Student: What is the tyrosine on that target strand, lying against the binder?

Tutor: It belongs to prefoldin subunit 1 from Aspergillus. Its ring offers a surface to pack against, and its hydroxyl can form hydrogen bonds.

Student: The target sequence is MSIPNEAIQKLYQEIEAQLVNSQQQIGICKAQISTKQRDIRLMELTSKEMGSLPKDTSVYEGVGKMFVNVPMDTVDKRMSSETSQLKSDISGLEKKLYSLEMTHKNSKDNIGKILNPANKS

The starting minibinder, 68 residues long, is SAFRLFRVLDIREDDGIVDLADEDGETYRIELPADDFALVDDNVLRVRPLAQYGGIEIATLEPAEAAQ

Predicted complex (target, then binder):
């Protein structure tokens, strides 16, 4: 008993939609990783630059339209904590990316089986 | 050195808060310790951005350039 052509066409369309969706999710995930890696690099450069400043140099944090004077070591502590959080976020996103890439690959393999009817006897 | 120019609008000496305007006319506030008032030159404050993280900008103040 063969599967009707309408059922095969519907299955093909569903797998194709999954391919488009998983490719989109991969792109979003990669962009999130790239942004967080850039933020880490910028924080490392900032920490190096702050280390070259005189110890009594005034540093400011801008939140909205307010600049608040803060101790330099407070900023260093906050940057270090944020860097640790970003690294943790990247690790989680890398696991998500691997899962998405496997889902995308499996969908491509399934559509290849539909396009090669010699595997159906 | 790259910096942003702010015009001093008002100084509230009681709490050390200074009202600023950027080049586009947007208003800002800065908590300016007494030692840093020397960095105001002709009612202009020069802010040098260093980085931003988590929506927070980190900056220092640039001294006025010497007119020597």
């Amino acid at each position: 008993m063969s599967i009707p052509n309408e059922a095969i066409q519907k299955l093909y369309q569903e797998i194709e939609a999954q391919l488009v969706n998983s490719q989109q999710q991969i792109g979003i995930c990669k962009a999130q990783i790239s942004t967080k890696q850039r933020d880490i690099r910028l924080m490392e450069l900032t920490s190096k630059e702050m280390g070259s400043l005189p110890k009594d140099t005034s540093v400011y944090e801008g939140v909205g339209k307010m600049f608040v004077n803060v101790p330099m070591d407070t900023v260093d502590k906050r940057m270090s904590s944020e860097t640790s959080q970003l690294k943790s976020d990247i690790s989680g996103l890398e696991k998500k990316l691997y899962s998405l890439e496997m889902t995308h690959k499996n969908s491509k393999d399934n559509i290849g089986k539909i396009l090669n009817p010699a595997n159906k006897s | 050195s790259a910096f942003r120019l702010f015009r001093v609008l008002d100084i509230r000496e009681d709490d050390g808060i200074v009202d600023l305007a950027d080049e586009d006319g947007e208003t800002y506030r800065i908590e300016l310790p007494a030692d840093d008032f020397a960095l105001v030159d002709d009612n202009v404050l020069r802010v040098r951005p260093l980085a931003q993280y988590g929506g927070i900008e980190i900056a220092t103040l640039e001294p006025a350039e010497a007119a020597q």

How do they meet?

Tutor: Binder strands 3 and 5 pair with the target's backbone around that tyrosine, Y60, and nearby F67, while strand 4 rests against target helices. Every structure and binding effect here comes from computation, with nothing measured. Each step swaps binder residues in the parent, the best design so far.

Student: What does I30R+L61A do?

Tutor: Binder I30 packs against target Y60 and F67, and binder L61 against Y60. The predicted effect is strongly negative, and no reliable complex emerges. Adding a charge and shortening a leucine probably spoil the nonpolar cover on those rings, though either swap could be responsible.

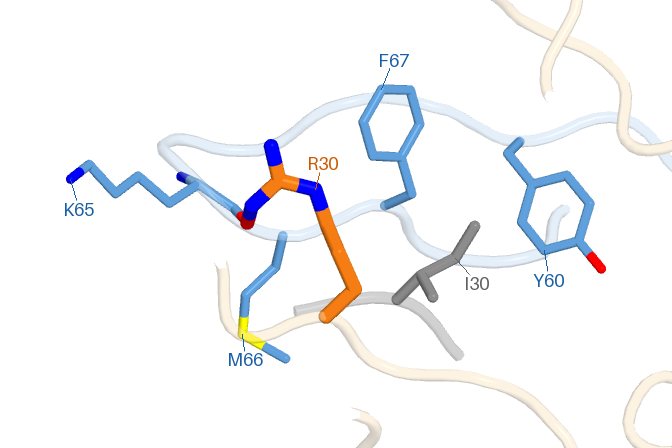
Swap I30R near target Y60, K65, M66 and F67, with the old side chain gray, the new one orange and target residues blue. Dashes in these pictures mark polar contacts in a single prediction; the text counts only contacts that most of the models share.

Student: And R29F+D36E?

Tutor: Binder R29 pairs its backbone with target K65 and F67 and touches M66, while binder D36 hydrogen-bonds to target S58 and Y60. Predicted binding is about unchanged, so the parent stays. All those contacts survive, plausibly because phenylalanine supplies the same backbone and glutamate keeps the carboxylate.

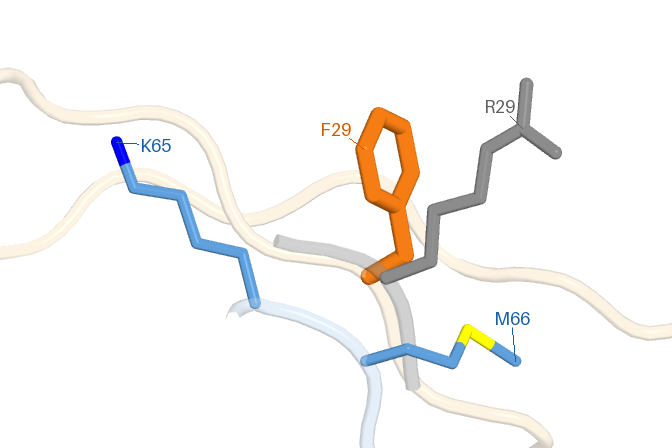
Swap R29F beside target K65 and M66.

Student: How about E26W+T60L?

Tutor: Binder E26 forms a salt bridge with target K65, and binder T60 only grazes target L53 and residues 57 to 59. The pair is computed to be neutral and is not kept. The tryptophan packs on K65 and the leucine on target L53 and V59, perhaps offsetting the lost bridge.

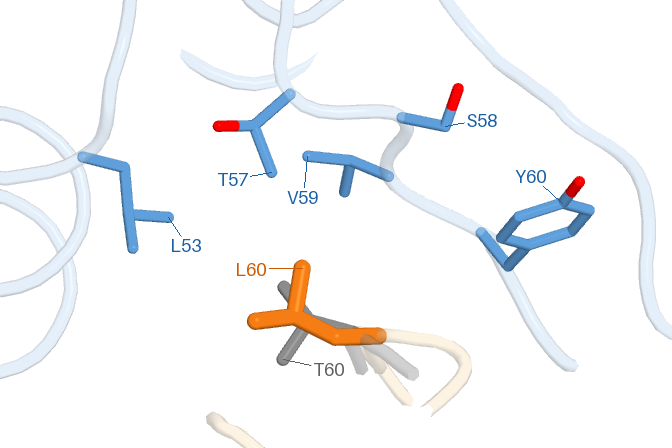
Swap T60L with target L53, T57, S58, V59 and Y60.

Student: What happens with E57N+L61R?

Tutor: Binder E57 pairs its backbone with target G62, and L61 lies against the target tyrosine. This is a far poorer predicted binder, without a trustworthy pose. Asparagine could make the same backbone bond, so I suspect the lost leucine, but the swaps are not separated.

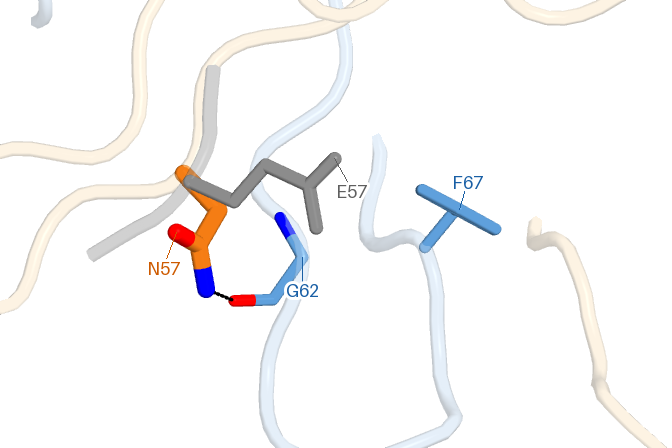
Swap E57N near target G62 and F67.

Student: What about P33A+T60I?

Tutor: Binder P33, in a loop, packs on target Y60 and N69, while binder T60 makes only glancing contact. The predicted effect is positive, and this becomes the parent. The backbone of A33 hydrogen-bonds to target Y60, and binder I60 packs on target L53 and T57. Freeing the backbone from proline's ring and adding nonpolar surface may both help.

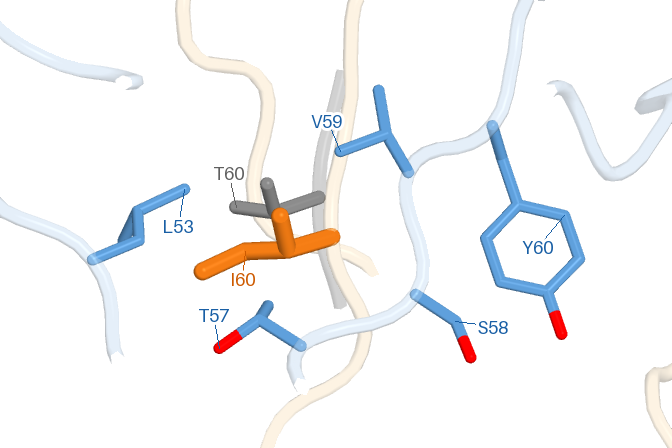
Swap T60I with target L53, T57, S58, V59 and Y60.

Student: And R29F+V47L on that parent?

Tutor: Binder R29 still pairs with the target strand, and binder V47 just brushes target F67. There is no real predicted change, and neither swap stays. F29 preserves the pairing and L47 packs on F67. Other contacts appear, but binder I60 leaves target L53, so gains and losses may cancel.

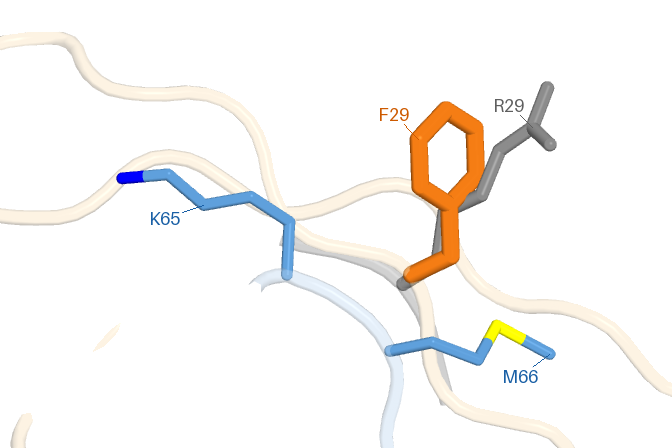
Swap R29F next to target K65 and M66.

Student: How does A33V+L50N fare?

Tutor: Binder A33 has its backbone bond to target Y60, and binder L50 lightly touches target E49, M50 and L53. The combination is computed to be unfavorable. V33 keeps the bond and adds packing on target N69, but N50 only skims target T46. Binder A51 and Y53 lose helix contacts, suggesting that strand 4 sits less well.

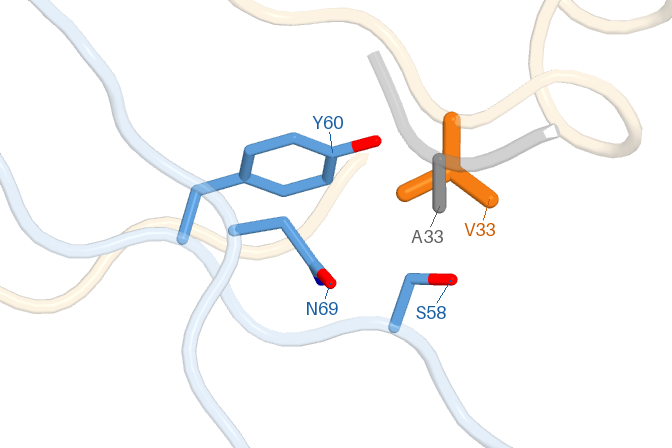
Swap A33V with target S58, Y60 and N69.

Student: What comes of I17A+A59E?

Tutor: Binder I17 hardly reaches target M66, and binder A59 pairs its backbone with target Y60. The result is a much poorer predicted binder. A17 has no stable target contact, while E59 keeps the pairing and presses on target F67. A carboxylate against that ring may be costly, or losing the isoleucine may loosen the binder's fold.

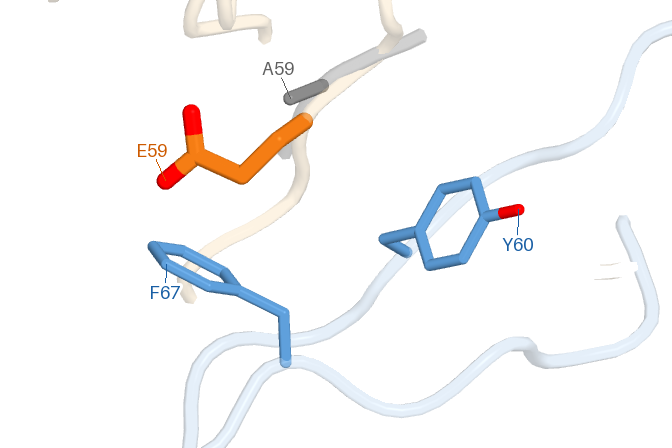
Swap A59E beside target Y60 and F67.

Student: And I30A+D36E?

Tutor: Binder I30 spans target Y60 and F67, and binder D36 bonds to target S58 and Y60. The predicted effect is negative. E36 keeps its bonds, but A30 scarcely reaches F67, and binder A33 loses its bond to Y60. D36E was tolerated in an earlier pair, so the shortened side chain at 30 is the likelier cause.

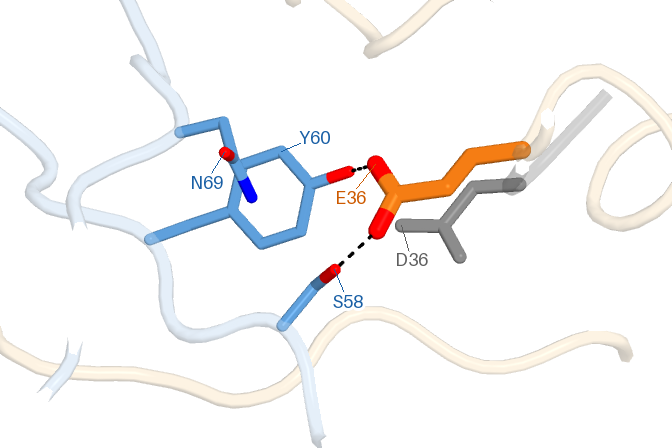
Swap D36E with target S58, Y60 and N69.

Student: What does Y28F+E57A give?

Tutor: Binder Y28 packs on target K65 and F67, and binder E57 pairs with target G62. Predicted binding holds level, and the parent stands. Both replacements keep those contacts, so the hydroxyl at 28 and the charge at 57 appear dispensable here.

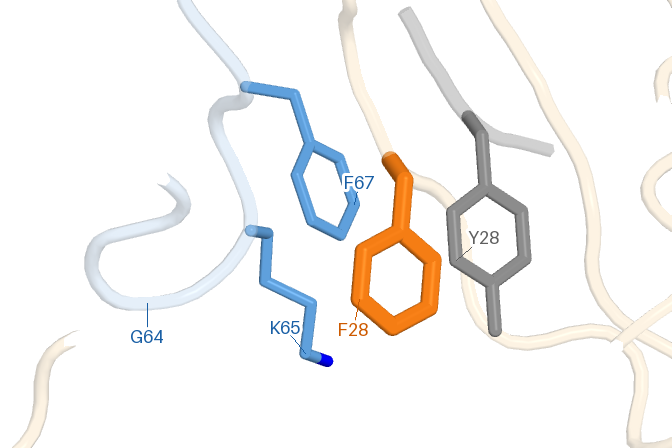
Swap Y28F near target G64, K65 and F67.

Student: How about Y53G+G55T?

Tutor: Binder Y53 rests on target M43 and M79, while binder G55 is barely in reach of target G62. The predicted effect is negligible, so these are left behind. G53 makes little contact, but T55 hydrogen-bonds to target E82, and binder I56 shifts onto target R78, M79 and E82. That rearrangement may compensate for the missing ring.

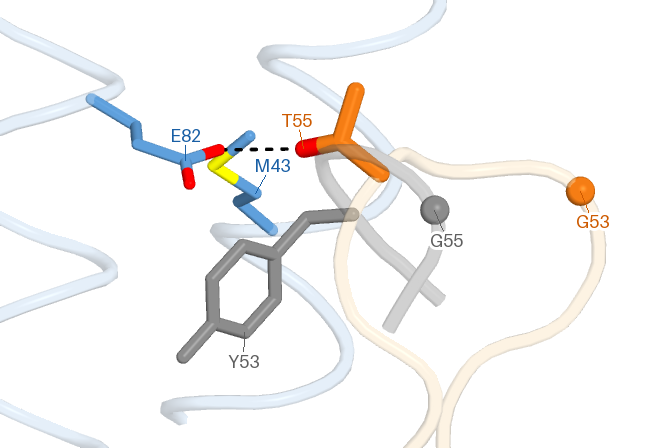
Swaps Y53G+G55T near target M43 and E82, with the old binder laid onto the new pose.

Student: What about I58Y+L61Y?

Tutor: Binder I58 packs on target E61, and binder L61 on target Y60. This is computed to be highly unfavorable. Both tyrosines keep those partners, and Y58 also reaches target V75, so the contacts do not explain the drop. The rings may be too bulky along the paired strand.

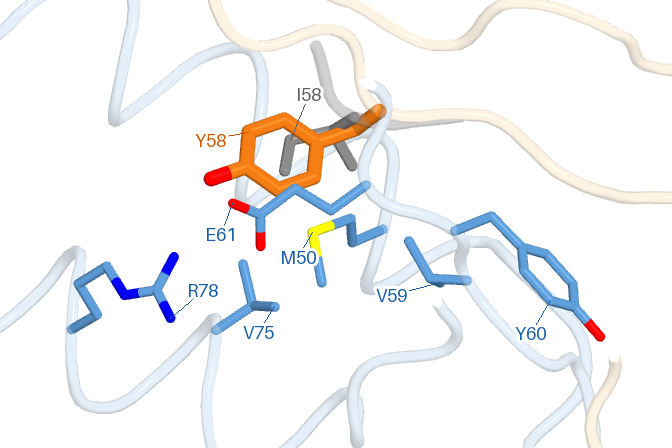
Swap I58Y among target M50, V59, Y60, E61, V75 and R78.

Student: And P49N+A51G?

Tutor: Binder P49 has no lasting contact with the target, and binder A51 packs on target T46. This is a better predicted binder and takes over as parent. N49 makes no steady contact either, and G51 only grazes T46. Elsewhere, binder Y28 gains a hydrogen bond to target K65, binder Y53 meets target E61, and binder E57 meets target F67. The benefit seems indirect, perhaps because a more flexible strand 4 lets the binder settle.

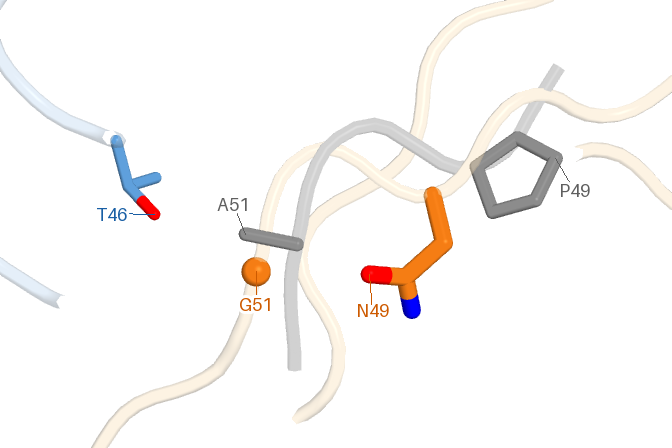
Swaps P49N+A51G near target T46.

Student: What happens with L32V+I58R?

Tutor: Binder L32 brushes target Y60, and binder I58 now packs on target V75 and M79. The pair is computed to be favorable and becomes the parent. V32 remains marginal, while R58 keeps the packing and forms salt bridges with target E61 and E82. Arginine's long stem and charged tip plausibly suit this mixed surface, though the valine may contribute too.

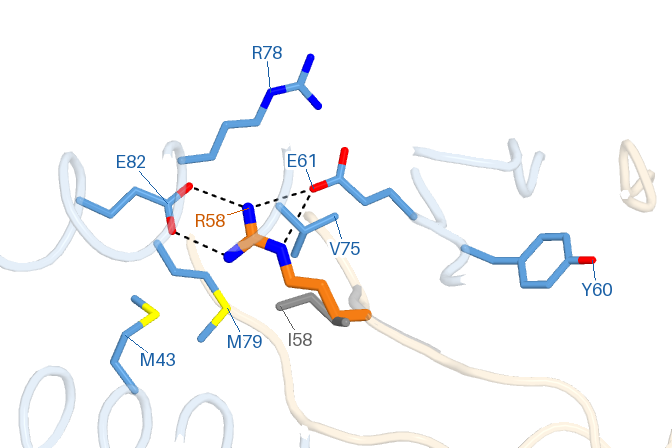
Swap I58R among target M43, Y60, E61, V75, R78, M79 and E82.

Student: And I30L+R58Q?

Tutor: Binder I30 covers both target rings, and binder R58 holds those bridges and that packing. The predicted effect is sharply negative. L30 still touches target Y60 and F67, but Q58 gives up all of arginine's partners and lies against target T46. That loss is the likely cause, although leucine's different shape could matter.

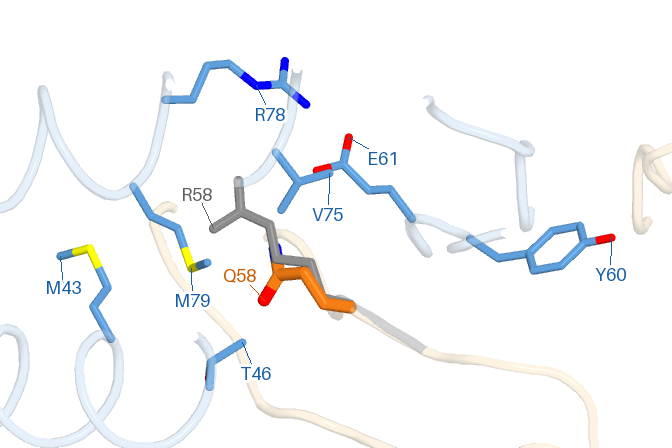
Swap R58Q with target M43, T46, Y60, E61, V75, R78 and M79.

Student: What does Y28Q+D36Y do?

Tutor: Binder Y28 packs on target K65, and binder D36 both touches and hydrogen-bonds to target Y60. It is a far poorer predicted binder. Q28 still meets K65, but Y36 has no steady contact, and binder I30 comes off Y60. Losing the carboxylate may unsettle that region, though the missing ring at 28 could share the blame.

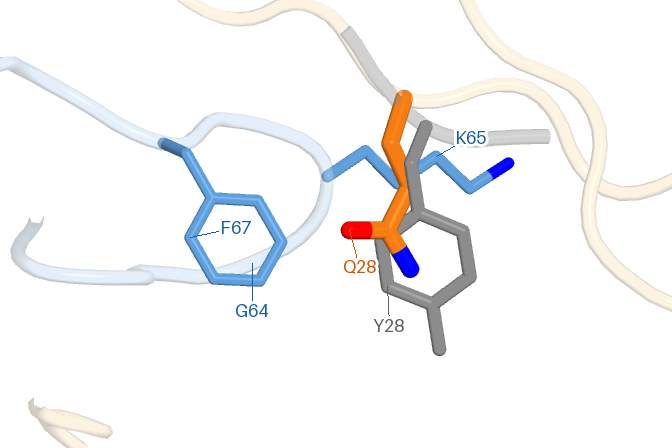
Swap Y28Q near target G64, K65 and F67.

Student: Which design is best overall?

Tutor: The one carrying P33A+T60I, P49N+A51G and L32V+I58R. It is a far better predicted binder than the start, with a confidently modelled interface.

Its sequence is SAFRLFRVLDIREDDGIVDLADEDGETYRIEVAADDFALVDDNVLRVRNLGQYGGIERAILEPAEAAQ

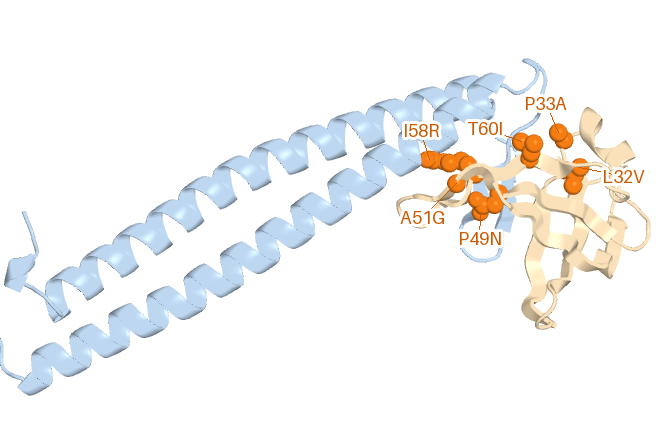
The whole final complex, with the target pale blue, the binder pale orange and side chains that differ from the start as orange spheres.

Student: So what does this target want from a binder?

Tutor: The predictions favor backbone pairing on two fronts: binder 29 and 31 with target K65 and F67, and binder 57 and 59 with target G62 and Y60. Side chains at 29 and 57 seem to have some freedom. Around target Y60 and F67, they favor isoleucine at binder 30, leucine at 61, alanine at 33 and an acid at 36. Binder 28 suits an aromatic against target K65, and binder 60 a nonpolar side chain toward target L53. Arginine at 58 suits target E61 and E82, and asparagine at 49 with glycine at 51 is also favored.

Since the swaps come in pairs, individual credit and blame remain inferences. With that caution, the predictions argue against shrinking or charging binder 30, replacing L61, placing an acid at 59 beside target F67, putting tyrosine at 36, or trading the arginine at 58 for a neutral side chain.